Mutating a nanobody against Drosophila peptidoglycan-recognition protein SA

Target, peptidoglycan-recognition protein SA from Drosophila melanogaster: GKSRQRSPANCPTIKLKRQWGGKPSLGLHYQVRPIRYVVIHHTVTGECSGLLKCAEILQNMQAYHQNELDFNDISYNFLIGNDGIVYEGTGWGLRGAHTYGYNAIGTGIAFIGNFVDKLPSDAALQAAKDLLACGVQQGELSEDYALIAGSQVISTQSPGLTLYNEIQEWPHWLSNP

Starting binder, a nanobody (VHH): EVKLVESGGGLVQPGGSLRLSCAASGFSFKLFLMAWYRQTPGKQRDLVADISIYGYTNYGDSVKGRFTISRDNTKNTVYLQMNSLKPEDTAVYYCTASAQAGFADEELEKSWGQGTQVTVSS

Here is the predicted structure of the unmutated complex.
């Protein structure tokens, strides 16, 4: 009989960069695994549900990051739509451009939208938790990784006050990074 | 040196209009979310409007439909068009910048310019 291929437990569906129409990175900078930080952001864009709408937002962000900010790629490692789908940014193990001081040592995860006054959907929140559990299981994140918000370590509103208040209740939250 | 210089305030009658400008220098303007806040004496500063690096805007409830924030990255300037002004809009208006998701290497201390006074009265 044939062996069963399975995603690891708690791994969410991930849309690869080419599936949402992303362009290749202009250069790769590898991190040293396992990664010990996860930094949560929001994108301060519109929200999206469904591949078509999310792809439009992702392509626009990537173009801005590459063409206007001179980044190699979209700045985040992963992005999460309000549909509960994880979209690959730079992916696991590659340096992003999401958080000054944390790009080489942290995985940047951004919720697509503005979450100052509201939470992402339940599906999006669960997808983030599943992604983190999957990262630990696969050795991309250390078992004792620290979960932080962008606003704790740089001058930014990200990930927005309402989302900030939510994630500080999550496992691994580090209150003084 | 980081500078945020507000201008365009003044005295105006109810129903009138003003356009505020904030000229920015000393940092990479296009990497920053820009915002307008306002403050009356003895009260906390309230968010009036902000605009992301991608042009997405957010407004305080009391100004929606009357005020429009915009930015010009070629002039390093953010604007606030204020229409249908009310006495309740009387305040000192300040602009600020915040890094969006760590794109800038700069950590800007939260700093406020001198602001620009808007007074709406008959």
């Amino acid at each position: 009989g044939k062996s069963r291929q399975r995603s690891p437990a708690n791994c969410p569906t991930i849309k690869l960069k080419r599936q949402w129409g992303g362009k290749p990175s202009l250069g790769l900078h590898y991190q040293v695994r396992p990664i010990r930080y996860v930094v949560i952001h929001h994108t301060v864009t519109g929200e999206c549900s469904g591949l078509l709408k999310c792809a439009e937002i992702l392509q626009n962000m990537q173009a801005y990051h590459q063409n206007e900010l001179d980044f190699n790629d979209i700045s985040y490692n992963f992005l999460i739509g309000n549909d509960g789908i994880v979209y690959e940014g730079t992916g696991w193990g590659l340096r992003g451009a999401h958080t000054y001081g944390y790009n080489a040592i942290g995985t940047g995860i951004a919720f697509i939208g503005n979450f100052v006054d509201k939470l992402p959907s339940d599906a999006a929140l669960q997808a983030a938790k599943d992604l983190l559990a999957c990262g630990v299981q696969q050795g991309e994140l250390s078992e004792d990784y620290a979960l932080i918000a962008g606003s704790q370590v740089i001058s930014t509103q990200s990930p927005g006050l309402t989302l900030y208040n939510e994630i500080q209740e999550w496992p691994h939250w580090l209150s003084n990074p | 040196e980081v500078k945020l210089v507000e201008s365009g305030g003044g005295l105006v009658q109810p129903g009138g209009s003003l356009r505020l400008s904030c000229a920015a220098s000393g940092f990479s303007f296009k990497l920053f979310l820009m915002a307008w806040y306002r403050q009356t004496p003895g009260k906390q500063r309230d968010l009036v409007a902000d605009i992301s690096i991608y042009g997405y805007t957010n407004y305080g409830d009391s100004v929606k439909g009357r005020f429009t924030i915009s930015r010009d990255n070629t002039k390093n300037t953010v604007y606030l068009q204020m229409n249908s002004l009310k006495p309740e809009d009387t305040a000192v208006y300040y602009c600020t910048a915040s890094a969006q998701a760590g794109f800038a290497d700069e950590e800007l201390e939260k700093s406020w310019g001198q602001g620009t006074q808007v007074t709406v009265s008959s």

The site combines a target helix carrying M61, Y64, H65, E68 and L69, strand residues H41 and H42, and loops around T43–G46, F71–Y76, H98 and S155–Q157. The binder's CDR1 meets the helix, CDR2 spans the helix and the T43–G46 loop, and CDR3 reaches from the S155 loop across to L69 and F71. Numbering is sequential along each chain and follows no antibody scheme.

All structures and binding outcomes here are computed rather than measured. Each step mutates the current lead, initially the starting binder, and is compared with it.

1. The K30V+S98V variant's predicted binding parallels the current lead's. Binder V30 keeps the backbone hydrogen bond to target Y64 and the packing against L69, but loses lysine's bond to the E68 backbone. Binder V98 rests against target T156, which serine only grazed. Binder A101 gains a backbone bond to target H41, while binder I53 and G102 lose theirs to target Y64 and H98. Gains and losses may cancel, and neither mutation is kept.

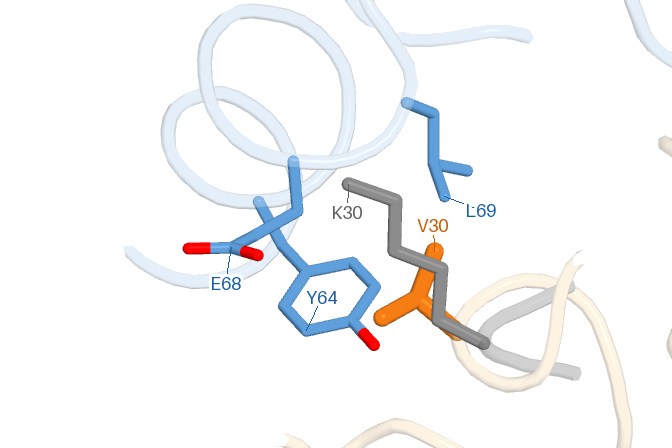
K30V beside target Y64, E68 and L69, with the old side chain gray, the new one orange and target residues blue. These views use one predicted model apiece and draw its polar contacts as dashes; the text follows the consensus of the predictions, so the two can differ.

2. Model output for I53W+E107I: severely impaired binding. In the lead, binder I53 lies against target Y64 and hydrogen bonds to it through the backbone, while binder E107 has no stable contact. The variant cannot be placed reliably and is dropped. Tryptophan may be too large beside the helix, though its effect cannot be separated from that of E107I.

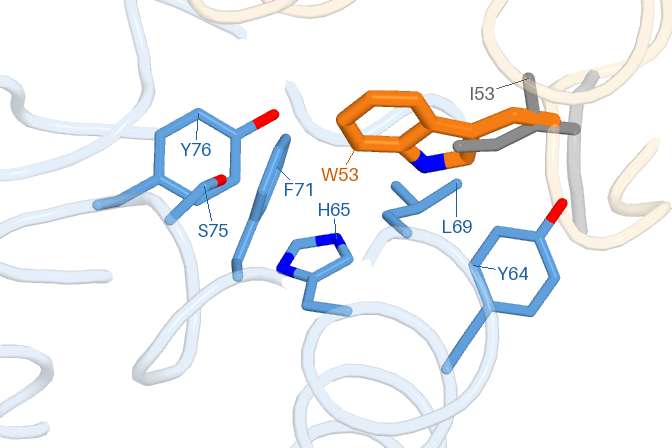
I53W with target Y64, H65, L69, F71, S75 and Y76.

3. S98E has essentially no predicted effect on binding. Binder S98 only brushes target S155–Q157, whereas the longer glutamate hydrogen bonds to Q157. That bond may merely repay the cost of drawing a charged group out of water. The lead keeps S98.

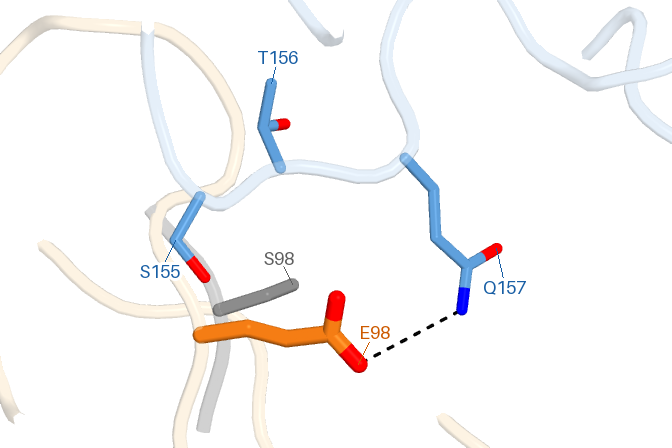
S98E beside target S155, T156 and Q157.

4. Where Y54G+L108N is made, predicted affinity falls steeply. Binder Y54 fits against target T45, M61, Y64 and H65 and hydrogen bonds to H65, while binder L108 hardly reaches target S155. The variant has no dependable binding geometry and is discarded. Losing a ring that bridges loop and helix is the likelier cause, although neither mutation is tested alone.

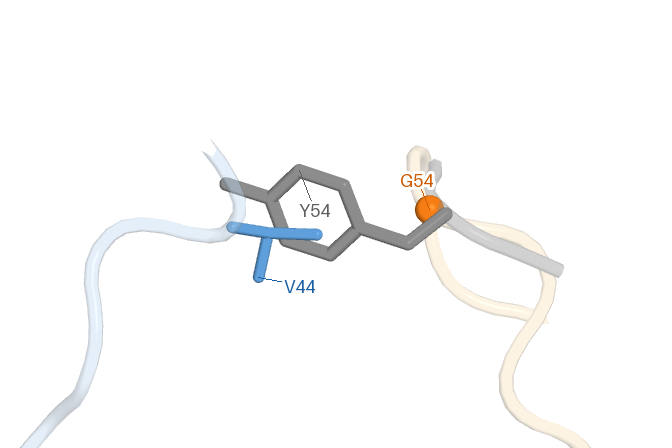
Y54G near target V44, with the old binder laid onto the new pose.

5. Checked in silico, D50Y+A99H looks like a downgrade. Binder Y50 hydrogen bonds to target N114, where aspartate only skimmed Q157. Binder H99 presses against target S155 and T156 and keeps the backbone bond to T156, but lacks alanine's backbone pairing with S155. The added contacts do not explain the decline or show which mutation causes it, and both are dropped.

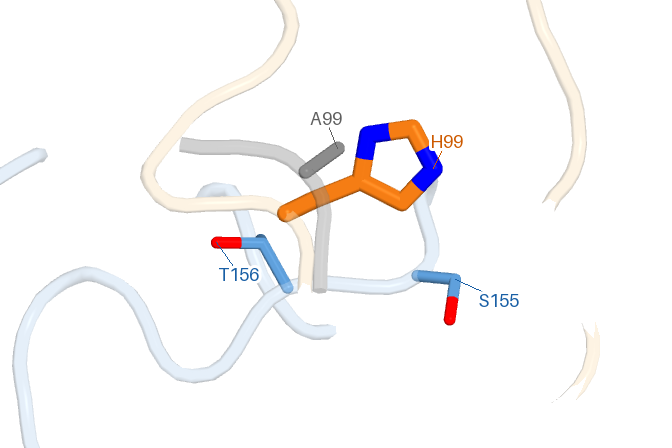
A99H beside target S155 and T156.

6. The Y56N+A101H variant's modelled binding falls far short of the current lead's. In the lead, binder Y56 covers target T45 and G46, and binder A101 tucks against target H41 and Y76. The variant's placement is too uncertain to give contacts. Asparagine may cover the loop poorly, histidine may crowd a space suited to a methyl group, or both. The lead is unchanged.

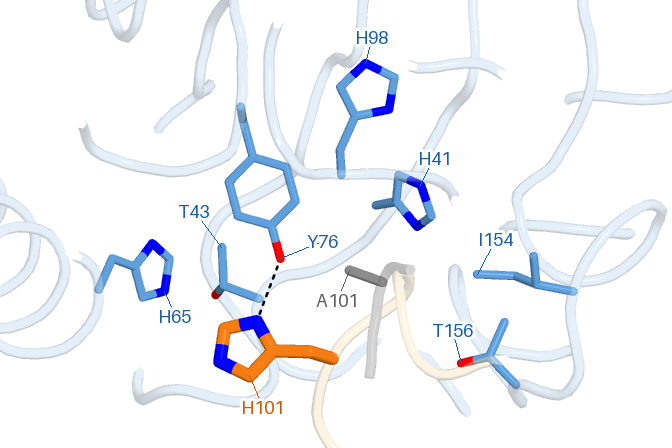
A101H among target H41, T43, H65, Y76, H98, I154 and T156.

7. Model output for E106R: binding about unaltered. Neither side chain holds a contact with the target, which may be why reversing the charge is tolerated. Binder L33 gains packing against target V44, while binder I53 loses its bond to target Y64 and binder D105 leaves target Y100. The mutation is not adopted at this step.

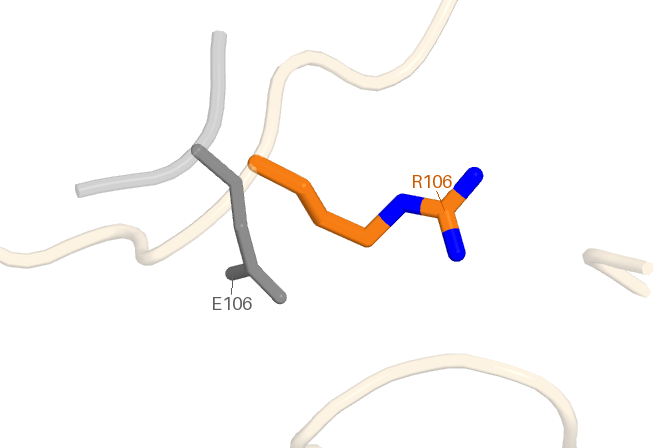
E106R, with no target residue close enough to draw.

8. Q100W+D105P is predicted to be strongly unfavorable. Binder Q100 hydrogen bonds to the target T43 backbone and lies against V44, and binder D105 leans on target Y100. No trustworthy complex emerges for the variant, which is dropped. Tryptophan replaces a slim polar amide with a bulky ring, and proline restricts the backbone, so either could disturb the fit of CDR3.

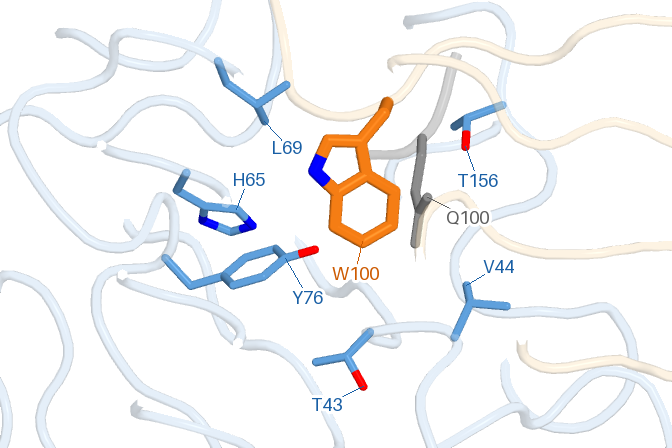
Q100W with target T43, V44, H65, L69, Y76 and T156.

9. Where Q100L+G102Q is made, expected affinity drops sharply. The model settles on no clear arrangement, and the lead stays. Leucine cannot reproduce the side-chain bond from binder Q100 to target T43. Binder G102 pairs backbone to backbone with target H98, a close approach that a glutamine side chain might obstruct. Either mutation could be responsible.

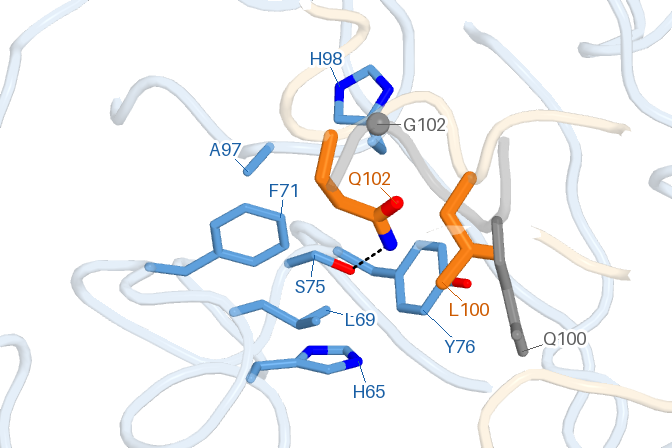
Q100L+G102Q near target H65, L69, F71, S75, Y76, A97 and H98, with the old binder laid onto the new pose.

10. Checked in silico, D105G+E107K looks like an upgrade. Binder G105 only grazes target Y100, against which aspartate packed, and binder position 107 has no lasting contact before or after. Direct contacts therefore do not explain the gain, though altered loop flexibility or a less negative CDR3 might contribute. Both mutations enter the current lead.

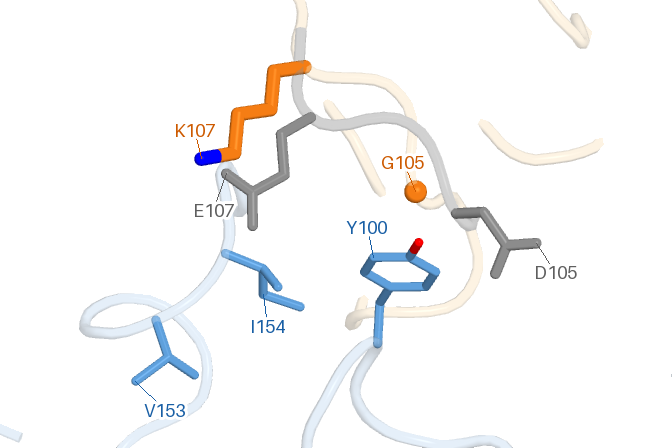
D105G+E107K with target Y100, V153 and I154.

11. The A101D+G105R variant's predicted binding is on a par with the current lead's. Binder D101 retains the backbone bond to target T156 that alanine makes in this lead, but gives up packing against H41 and Y76. Binder R105 settles against target Y100. Binder A99 and Q100 gain backbone bonds to target Q157 and T156 respectively, and binder F103 reaches target A97. These additions may offset the lost packing. Neither mutation is carried forward.

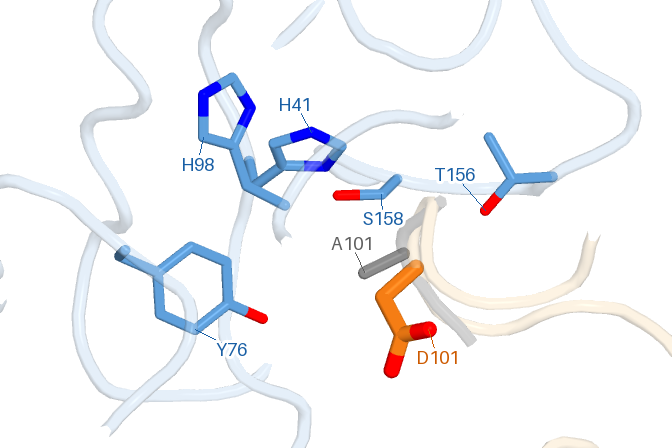
A101D among target H41, Y76, H98, T156 and S158.

12. Model output for A99D: improved binding. Binder D99 preserves alanine's packing and backbone bond with target T156 and adds backbone bonding to Q157. Next door, binder Q100 trades its bond to target T43 for bonds to H42 and packing against Q157, while binder A101 loses its packing with target H41 and its bond to T156. Since the new bonds from D99 use its backbone, aspartate probably helps by reseating the loop. A99D joins the current lead.

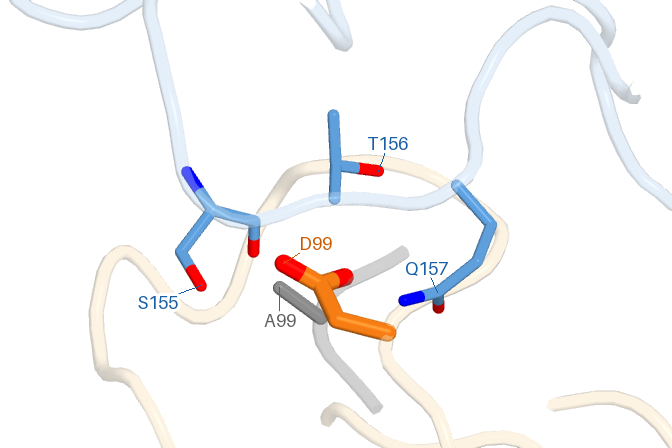
A99D beside target S155, T156 and Q157.

13. G105D+E106R is predicted to be slightly favorable. Neither new residue has a persistent target contact, and the faint touch of binder E106 on target S155 disappears. Binder K107 now rests against that serine, so the small gain may be indirect. The variant becomes the current lead, restoring the original aspartate at 105.

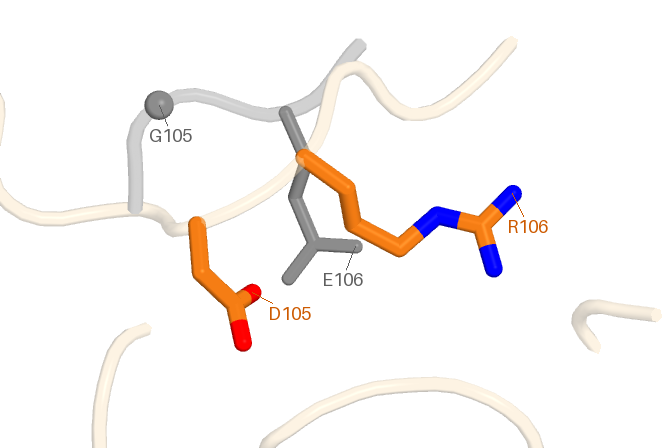
G105D+E106R, with no target residue near enough to show.

14. Where Y54I+D99N is made, computed affinity plunges. The variant has no reliable placement and is dropped. Isoleucine is hydrophobic but lacks the ring and hydroxyl with which binder Y54 engages target T45 and the helix. Asparagine removes the charge of binder D99, though it could in principle keep the backbone bonds to target T156 and Q157. Together with step 4, this points toward the tyrosine without excluding D99N.

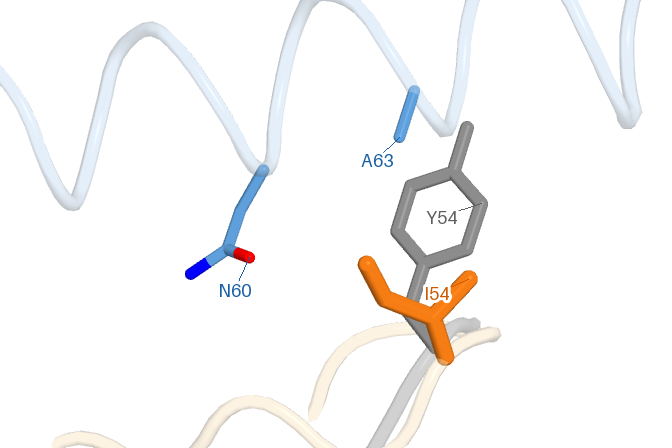
Y54I near target N60 and A63, with the old binder laid onto the new pose.

The best design overall carries A99D+E106R+E107K relative to the start. It is predicted to bind far better than the starting binder, and its interface is modelled with confidence.

Final sequence: EVKLVESGGGLVQPGGSLRLSCAASGFSFKLFLMAWYRQTPGKQRDLVADISIYGYTNYGDSVKGRFTISRDNTKNTVYLQMNSLKPEDTAVYYCTASDQAGFADRKLEKSWGQGTQVTVSS

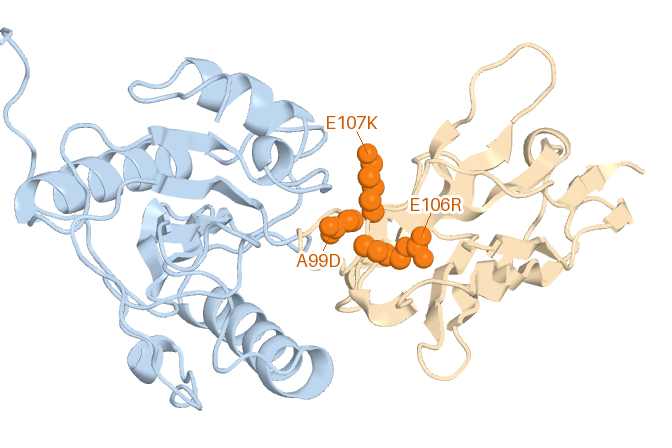
The whole final complex, with the target pale blue, the binder pale orange and side chains that differ from the start as orange spheres.

Against the target helix and its neighboring loops, the predictions favor a binder that keeps its aromatic side chains. Binder Y54 bridges target T45 and the helix, binder Y56 covers target T45 and G46, and binder F103, never mutated, sits against target H65, L69, F71 and S75. Binder K30 and I53 also meet the helix, and binder S52 bonds to the target V44 backbone.

Toward target H42, T156 and Q157, the predictions favor a hydrogen-bonding CDR3 with aspartate at 99, glutamine at 100 and glycine at 102. A99D is the only gain traced to a single mutation. Lysine at 107 and arginine at 106 each arrive in a favorable pair, although E106R alone is neutral on the starting binder. Binder positions 30, 98 and 105 appear to allow some variety, and 101 accepts aspartate alongside G105R.

The predictions argue against replacing binder Y54, Y56 or Q100, putting large side chains at 53, 101 or 102, placing proline at 105, or combining D50Y+A99H. All these cautions come from paired mutations, so each position's share remains an inference.